# Substitutions in a minibinder against an Oscillibacter Sel1 repeat protein

The starting design is a 91-residue helical minibinder that rests its first two helices against a Sel1 repeat family protein from Oscillibacter sp. Every structure and binding effect described here is a computer prediction, not a measurement.

Target sequence: MPPGSAIWDSCMSGEGVEQSWEEAVRWYRAAAEQGMPRAQCNLAWCYEYGKGVEQNWKRAVHWYRQAADQEDPRGMFCMGICCKYGRGVEQNWEEAVHWYRRAVDAGSAAAMCNLGVCYERAKAGSGTPRRQPGGTDRRRSGRTRPPSATWDICMRPERV

Starting binder sequence: SEEELEKLREELREILETTVIEFKAGNDEFGNFMLKKAKGMFNNKKVEELIDELMKIFKKAGEVTKEEIDEAVDKVMEVYKKAREEEEEAQ

Predicted starting complex, target first:
Amino acid sequence: MPPGSAIWDSCMSGEGVEQSWEEAVRWYRAAAEQGMPRAQCNLAWCYEYGKGVEQNWKRAVHWYRQAADQEDPRGMFCMGICCKYGRGVEQNWEEAVHWYRRAVDAGSAAAMCNLGVCYERAKAGSGTPRRQPGGTDRRRSGRTRPPSATWDICMRPERV
Amino acid sequence: SEEELEKLREELREILETTVIEFKAGNDEFGNFMLKKAKGMFNNKKVEELIDELMKIFKKAGEVTKEEIDEAVDKVMEVYKKAREEEEEAQ
Repeated sequence: MPPGSAIWDSCMSGEGVEQSWEEAVRWYRAAAEQGMPRAQCNLAWCYEYGKGVEQNWKRAVHWYRQAADQEDPRGMFCMGICCKYGRGVEQNWEEAVHWYRRAVDAGSAAAMCNLGVCYERAKAGSGTPRRQPGGTDRRRSGRTRPPSATWDICMRPERV
Repeated sequence: SEEELEKLREELREILETTVIEFKAGNDEFGNFMLKKAKGMFNNKKVEELIDELMKIFKKAGEVTKEEIDEAVDKVMEVYKKAREEEEEAQ
């Protein structure tokens, strides 16, 4: 089924009906094997939750990683989640931080918020949250993180 | 177990918060994918319907507080726990 058809668009959005999940997986796999990151993320989701295929976390991580290696922010964020909670890989906060940093570079608004949480959780595991460096240097032109509307939203404790 | 439920709650909170943040930032494709992930966590139609309704509310709201996200998470977890208990009692 070529891209741009009504069936393709429905499969890529994830709106399939029961019988279409097996068909959706067939199309996701074909596109994922051709390197399409959206299809790689959708195929990973199918393995994660057993949609049209038998549930399998390791296969889900494989396809999320393929998308993430192409700098797809959805794949990167999901790899961060998998590492953070130990889904299909060993739980590893430091690896989750690496994936979330990459997702920030790819434009994920929420990865900025989660990066702060990961730093706090890593420090809480050792006793105290760690702040970003920069408290003692004169950073008139070298800010650690420039402000943005997305950043301001994430760093406000009473707002999402 | 209690540990498993708490880990699930923490994951749900992160995913729902991510969903709201990405929609508010205009990243609709990312937000839709995260919503799909939140719904997939529970394999329960009542929970999925609740998540859909909560997201409709959050999309219409101008601002969503962290407290409102926590309340939504609490509601989802409450429905999920009841569904699990009902299945166990039916056995």

On binder helix 1, Glu11 and Glu14 form salt bridges with target Arg87 and Lys84, while Thr18, Ile21 and Glu22 lie around target Ala110. Binder helix 2 sets Phe30, Phe33 and Met34 against a largely aromatic target surface that includes Trp45, Tyr64 and Phe77, with Glu29, Lys36 and Lys37 adding polar contacts.

Each design is built from and compared with the best so far, called the working design. Substituted positions always belong to the binder.

## Design 1: K36E, K37R and M41R

All three substitutions are on helix 2. Lys36 hydrogen-bonds to target Asn42 and lies against Trp45, Lys37 forms a salt bridge with target Glu48, and Met41 rests on target Tyr49.

The set is predicted to be roughly binding-neutral and is not kept. Glu36 loses the Asn42 bond and only grazes Trp45. Arg37 preserves the salt bridge and adds contact with Trp45, and Arg41 still meets Tyr49, but both sit near the like charge of target Arg87. Small gains and losses may cancel.

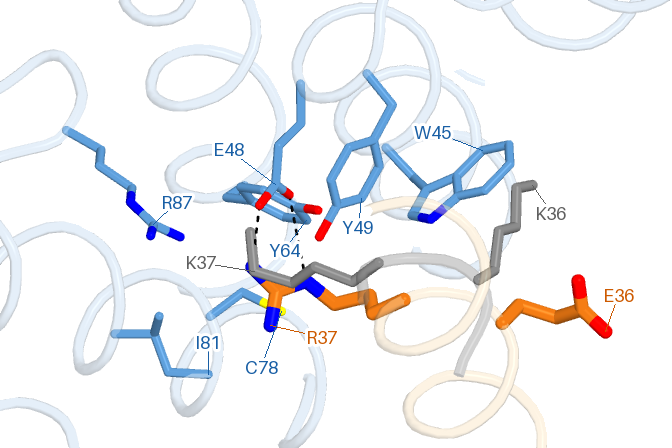
K37R and K36E near target Trp45, Glu48 and Tyr49, with old side chains in gray, new ones in orange and target residues in blue. Each close-up shows one of several predicted models, with close polar atoms joined by dashes; the discussion ignores those that don't recur across predictions.

## Design 2: E10R, I21L and E29K

On helix 1, Glu10 brushes target Tyr85, and Ile21 sits against target Ala109, Ala110 and Cys113. On helix 2, Glu29 pairs with target Arg38 and Arg74.

Together the substitutions weaken predicted binding and are dropped. The binder cannot be placed reliably, so the new contacts are unknown. A lysine facing two arginines is a plausible cause, though E29K is not tested alone.

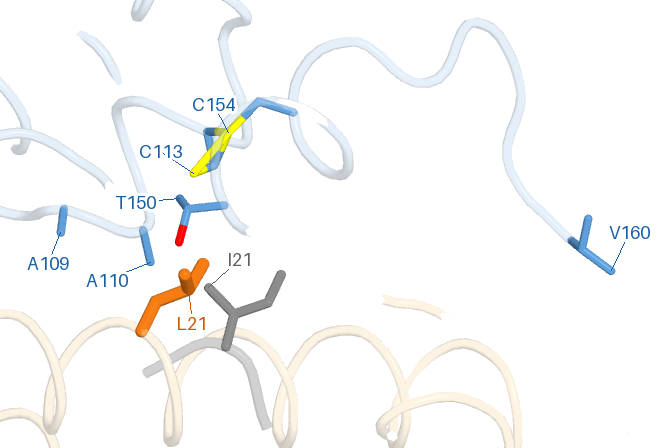
I21L with target Ala109, Ala110 and Cys113.

## Design 3: E22A and F30H

Glu22, on helix 1, hydrogen-bonds to target Ser108 and the backbone of Ala109 and Ala110. Phe30, on helix 2, nestles among target Pro73, Arg74, Phe77 and Ser108.

The pair is predicted to be strongly unfavorable for binding and is discarded. No trustworthy pose emerges. Alanine cannot make the side-chain hydrogen bonds of Glu22, and histidine is more polar than phenylalanine, so either could contribute.

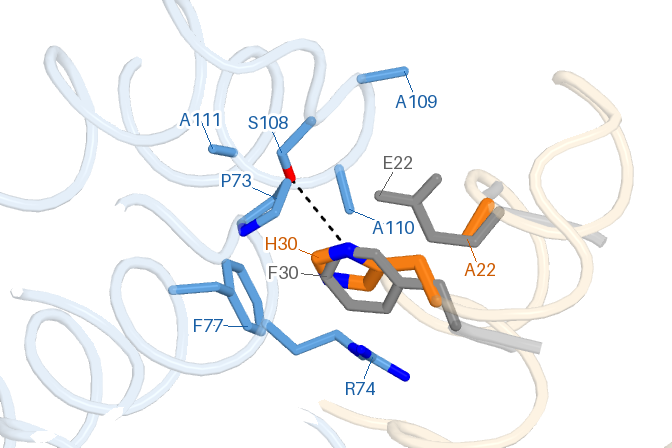
F30H and E22A beside target Pro73, Arg74, Phe77 and Ser108 to Ala111.

## Design 4: K37F and V64K

Besides pairing with target Glu48, Lys37 touches Tyr49 and Cys78 and makes a backbone hydrogen bond with Tyr49. Val64, in a binder loop, has no lasting target contact.

These substitutions are a predicted loss for binding and are not kept. Phe37 retains the backbone bond and lies against target Glu48, Cys78 and Ile81, while Lys64 reaches target Trp151. The added packing probably fails to repay the lost salt bridge.

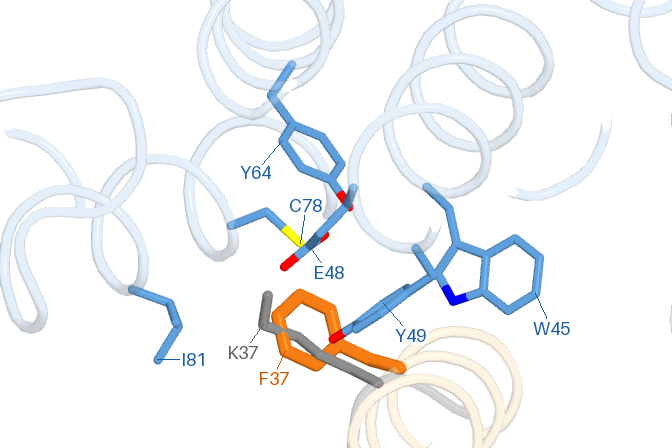
K37F among target Glu48, Tyr49, Cys78 and Ile81.

## Design 5: K37E and T65M

K37E reverses the charge facing target Glu48. T65M replaces a loop residue that has no regular partner on the target.

The combination sharply weakens predicted binding and is dropped. Its pose is too uncertain to read, but repulsion between Glu37 and target Glu48 is the likeliest explanation. That would fit arginine being tolerated here and phenylalanine costing less than glutamate, although each came with other changes.

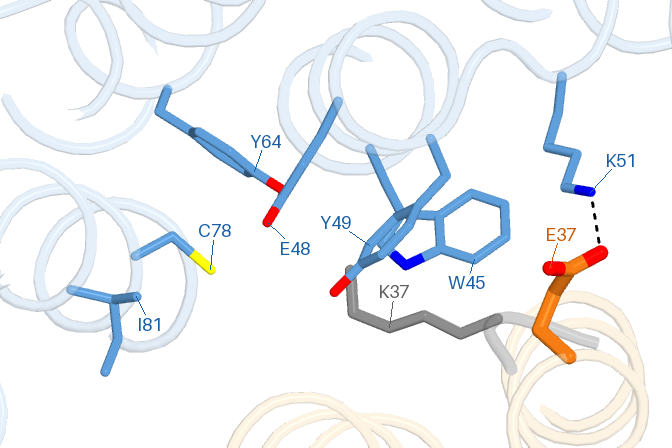
K37E with target Trp45, Glu48, Tyr49 and Lys51.

## Design 6: K7I and K36M

Lys7, on helix 1, makes no consistent target contact. Lys36 leans on target Trp45 and hydrogen-bonds to Asn42.

The pair is predicted to be favorable for binding and becomes the working design. Met36 gives up the Asn42 bond but stays on Trp45 and gains target Trp8 and Met12. Ile7 only skims target Arg87. Elsewhere, binder Ile21 and Lys66 pick up target Thr150 and Glu158. A flexible, nonpolar methionine suits the hydrophobic patch it reaches, making K36M the likelier contributor, though it is not isolated.

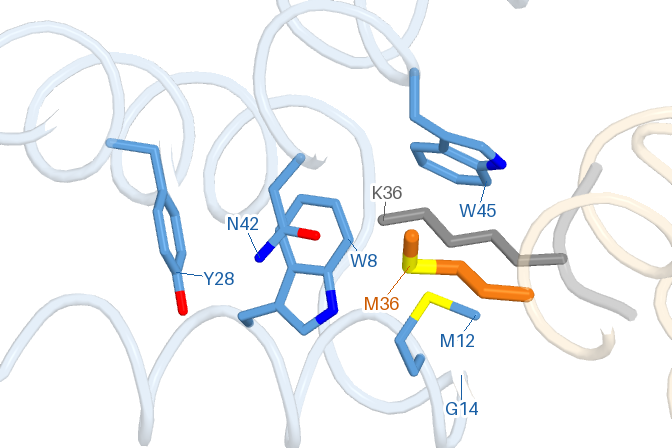
K36M with target Trp8, Met12, Asn42 and Trp45.

## Design 7: E22R and K37R

Glu22 holds its hydrogen bonds to target Ser108, Ala109 and Ala110, and Lys37 pairs with target Glu48 while touching Trp45 and Cys78.

This pair is a predicted loss for binding and is set aside. The binder shifts, and Arg22 makes only glancing contact with target Gly107 to Ala110. Arg37 keeps the salt bridge and hydrogen-bonds to target Tyr64, but again approaches Arg87. Since K37R was tolerated in design 1, suspicion falls on E22R: arginine cannot accept hydrogen bonds from backbone amides as glutamate can.

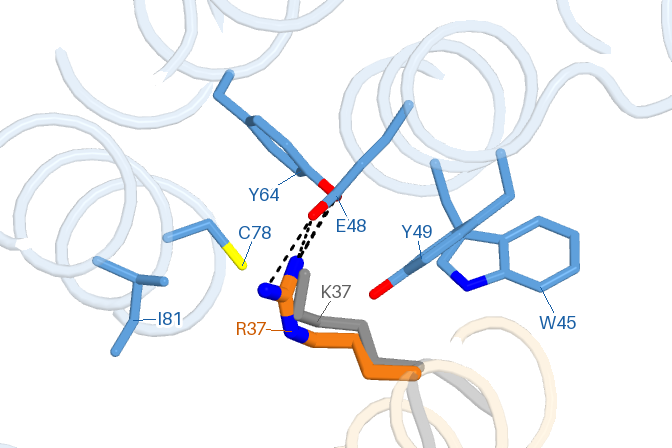
K37R near target Trp45, Glu48, Tyr64 and Cys78.

## Design 8: T18A and E89A

Thr18, on helix 1, touches target Phe77 and Ala110. Glu89, on helix 4, is away from the interface.

The substitutions improve predicted binding, and both enter the working design. Ala18 keeps only the Phe77 contact, and Ala89 has no target partner. Binder Glu14 gains packing against target Lys84, while Lys66 leaves Glu158. Alanine favors helices and may let helix 1 settle more comfortably, but the contacts do not clearly explain the gain.

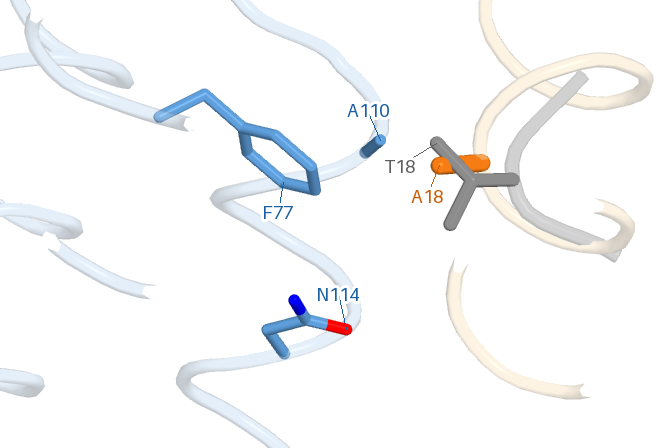
T18A beside target Phe77, Ala110 and Asn114.

## Design 9: F30H and K66P

Phe30 still sits among target Pro73, Arg74, Phe77 and Ser108. Lys66, on helix 4, now has no stable target contact.

The pair is predicted to be about neutral for binding and is not adopted. His30 keeps all of those neighbors except Ser108, and Pro66 meets target Trp151, as does the backbone of binder Val64. A histidine ring seems able to stand in at position 30. This points toward E22A as the main problem in design 3, although the backgrounds differ and Pro66 could mask a cost.

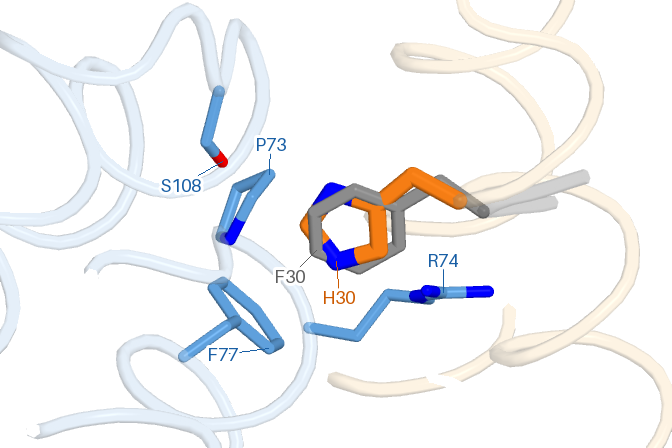
F30H among target Pro73, Arg74, Phe77 and Ser108.

## Design 10: E10S, E14D and K66E

Glu10 lightly touches target Tyr85. Glu14 pairs with target Lys84 and hydrogen-bonds to Tyr85, Tyr100 and Asn114. Lys66 remains off the interface.

The three are a predicted gain for binding and are carried into the working design. Ser10 now lies against Tyr85 and hydrogen-bonds to it, including through the backbone. Asp14 keeps the Lys84 salt bridge and the Tyr85 bond and rests against that tyrosine, but lets go of Tyr100 and Asn114. Glu66 finds no partner. The shorter side chains may allow a closer fit around Tyr85, though the credit cannot be divided.

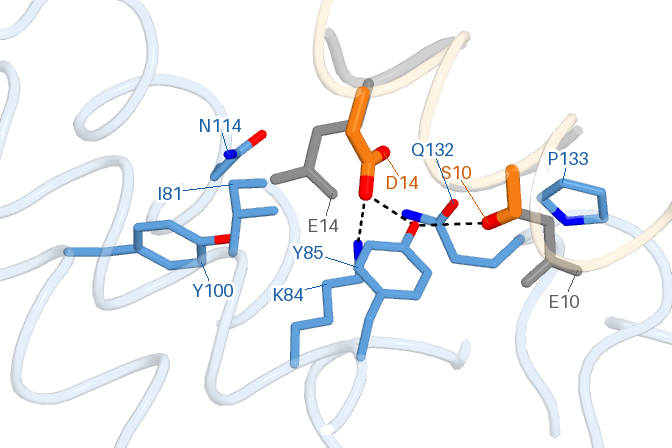
E14D and E10S around target Lys84, Tyr85, Tyr100 and Asn114.

## Design 11: M55V and K59M

Met55 and Lys59 are on helix 3, and neither engages the target.

The substitutions have little effect on predicted binding, and the working design stands. Val55 and Met59 also stay clear of the target, which probably explains the result.

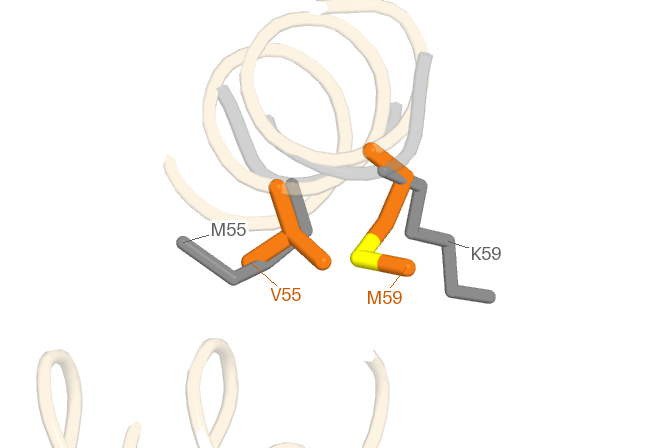
K59M and M55V, with the old binder overlaid on the new pose and no target residue near enough to draw.

## Design 12: E49A, K56E and K59M

Glu49, Lys56 and Lys59 are charged helix 3 residues without lasting target contacts.

The set is predicted to be essentially neutral for binding and is not kept. None of the replacements reaches the target, suggesting that charge at these positions matters little to the interface.

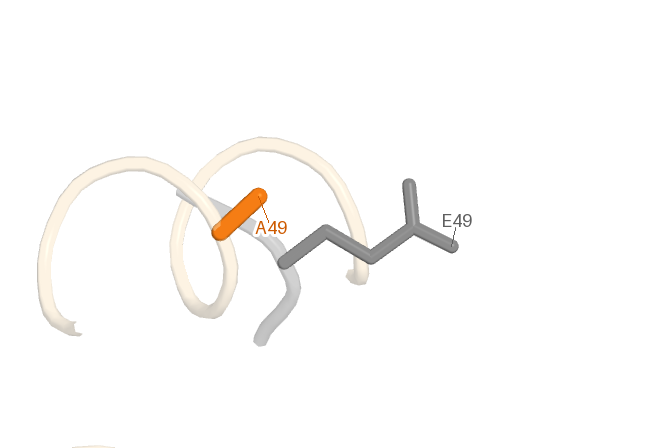
E49A, with no target residue within drawing range.

## Design 13: N43G and E88A

Asn43, in the loop after helix 2, hydrogen-bonds to target Lys51. Glu88, on helix 4, has no target partner.

The pair is modelled as roughly binding-neutral and is left out. Gly43 loses the hydrogen bond and Ala88 adds no contact. A bond at the rim of the interface, where water can replace it, is probably worth little.

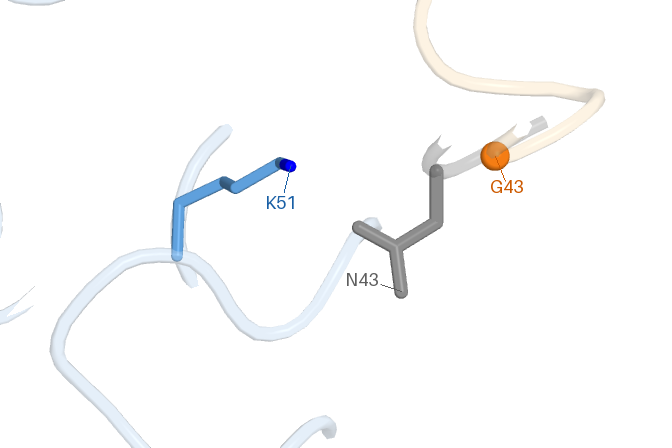
N43G next to target Lys51.

## Design 14: I21W, E29D and F33I

Ile21 rests against target Ala109, Ala110 and Cys113, and Glu29 pairs with target Arg38. Phe33 is surrounded by target Cys41, Trp45, Tyr64, Arg74 and Cys78.

The combination greatly weakens predicted binding and is discarded. The binder moves, bringing helix 3 against target Trp151 and Arg159. Asp29 keeps the Arg38 salt bridge, but Trp21 leaves its site for target Gly134, and Ile33 touches only Arg74. Tryptophan is probably too bulky for the first site and isoleucine a poor filler for the second, though their shares are unknown.

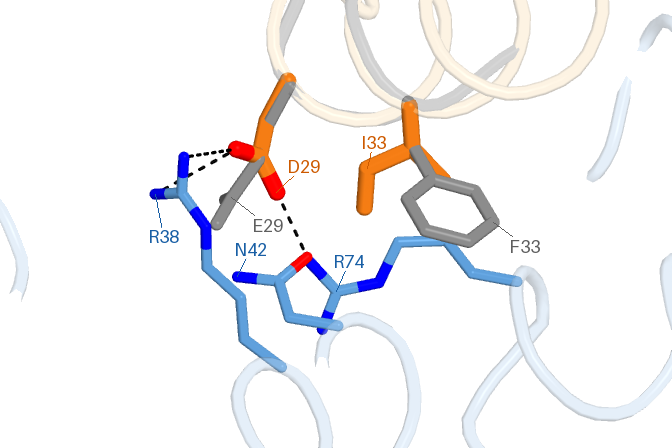
F33I and E29D with target Arg38, Asn42 and Arg74, with the old binder overlaid on the new pose.

## Design 15: K60A and E85A

Lys60 on helix 3 and Glu85 on helix 4 both lie outside the interface.

The pair is predicted to be about neutral for binding and is not adopted. Neither alanine contacts the target, so the interface likely has little to respond to.

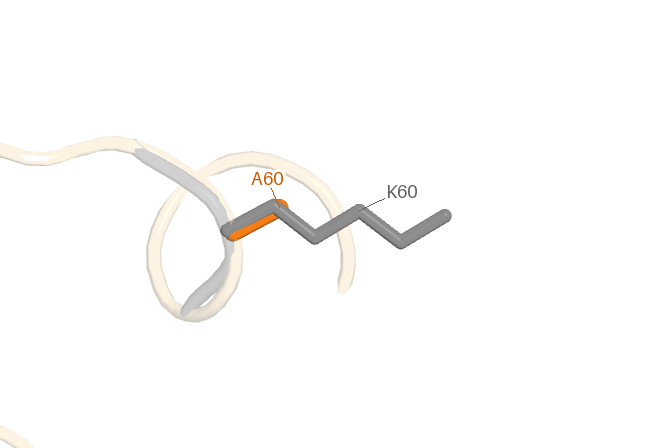
K60A, with the old binder overlaid on the new pose and no target residue close enough to show.

## The final design

Design 10 is the best overall, carrying K7I, E10S, E14D, T18A, K36M, K66E and E89A. It is predicted to bind far better than the starting design, and its interface is modelled with confidence.

Final binder sequence: SEEELEILRSELRDILEATVIEFKAGNDEFGNFMLMKAKGMFNNKKVEELIDELMKIFKKAGEVTEEEIDEAVDKVMEVYKKAREEEEAAQ

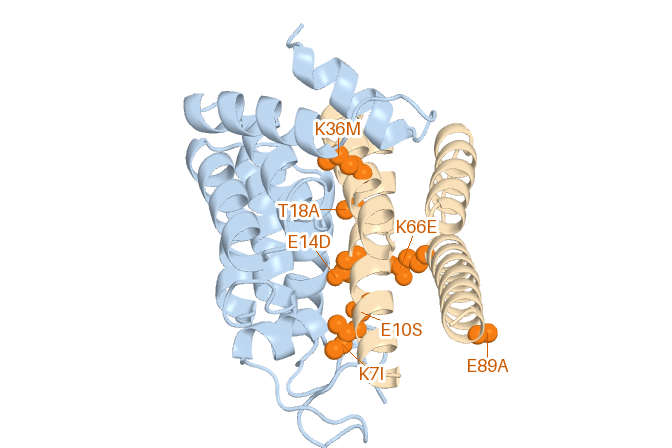
The final complex, with the target in pale blue, the binder in pale orange and side chains that differ from the start as orange spheres.

## What the target wants from a binder

Every design changes several residues, so single-position preferences are inferences. On binder helix 2, the predictions favor a large aromatic at 33 between target Trp45, Tyr64 and Arg74, a ring at 30 against Phe77, and a flexible hydrophobe at 36 reaching Trp8 and Met12. They also favor an acid at 29 for target Arg38 and a positive charge at 37 for target Glu48.

On binder helix 1, they favor short polar residues at 10 and 14 around target Tyr85, with 14 acidic to meet Lys84. Alanine suits 18, isoleucine suits 21, and glutamate at 22 supplies the hydrogen bonds to target Ser108, Ala109 and Ala110.

The changes to avoid, on these predictions, are replacing Glu22, removing the positive charge at 37, reversing the charge at 29, and combining bulk at 21 with loss of the ring at 33. Substitutions confined to helix 3 and the far end of helix 4 make little predicted difference.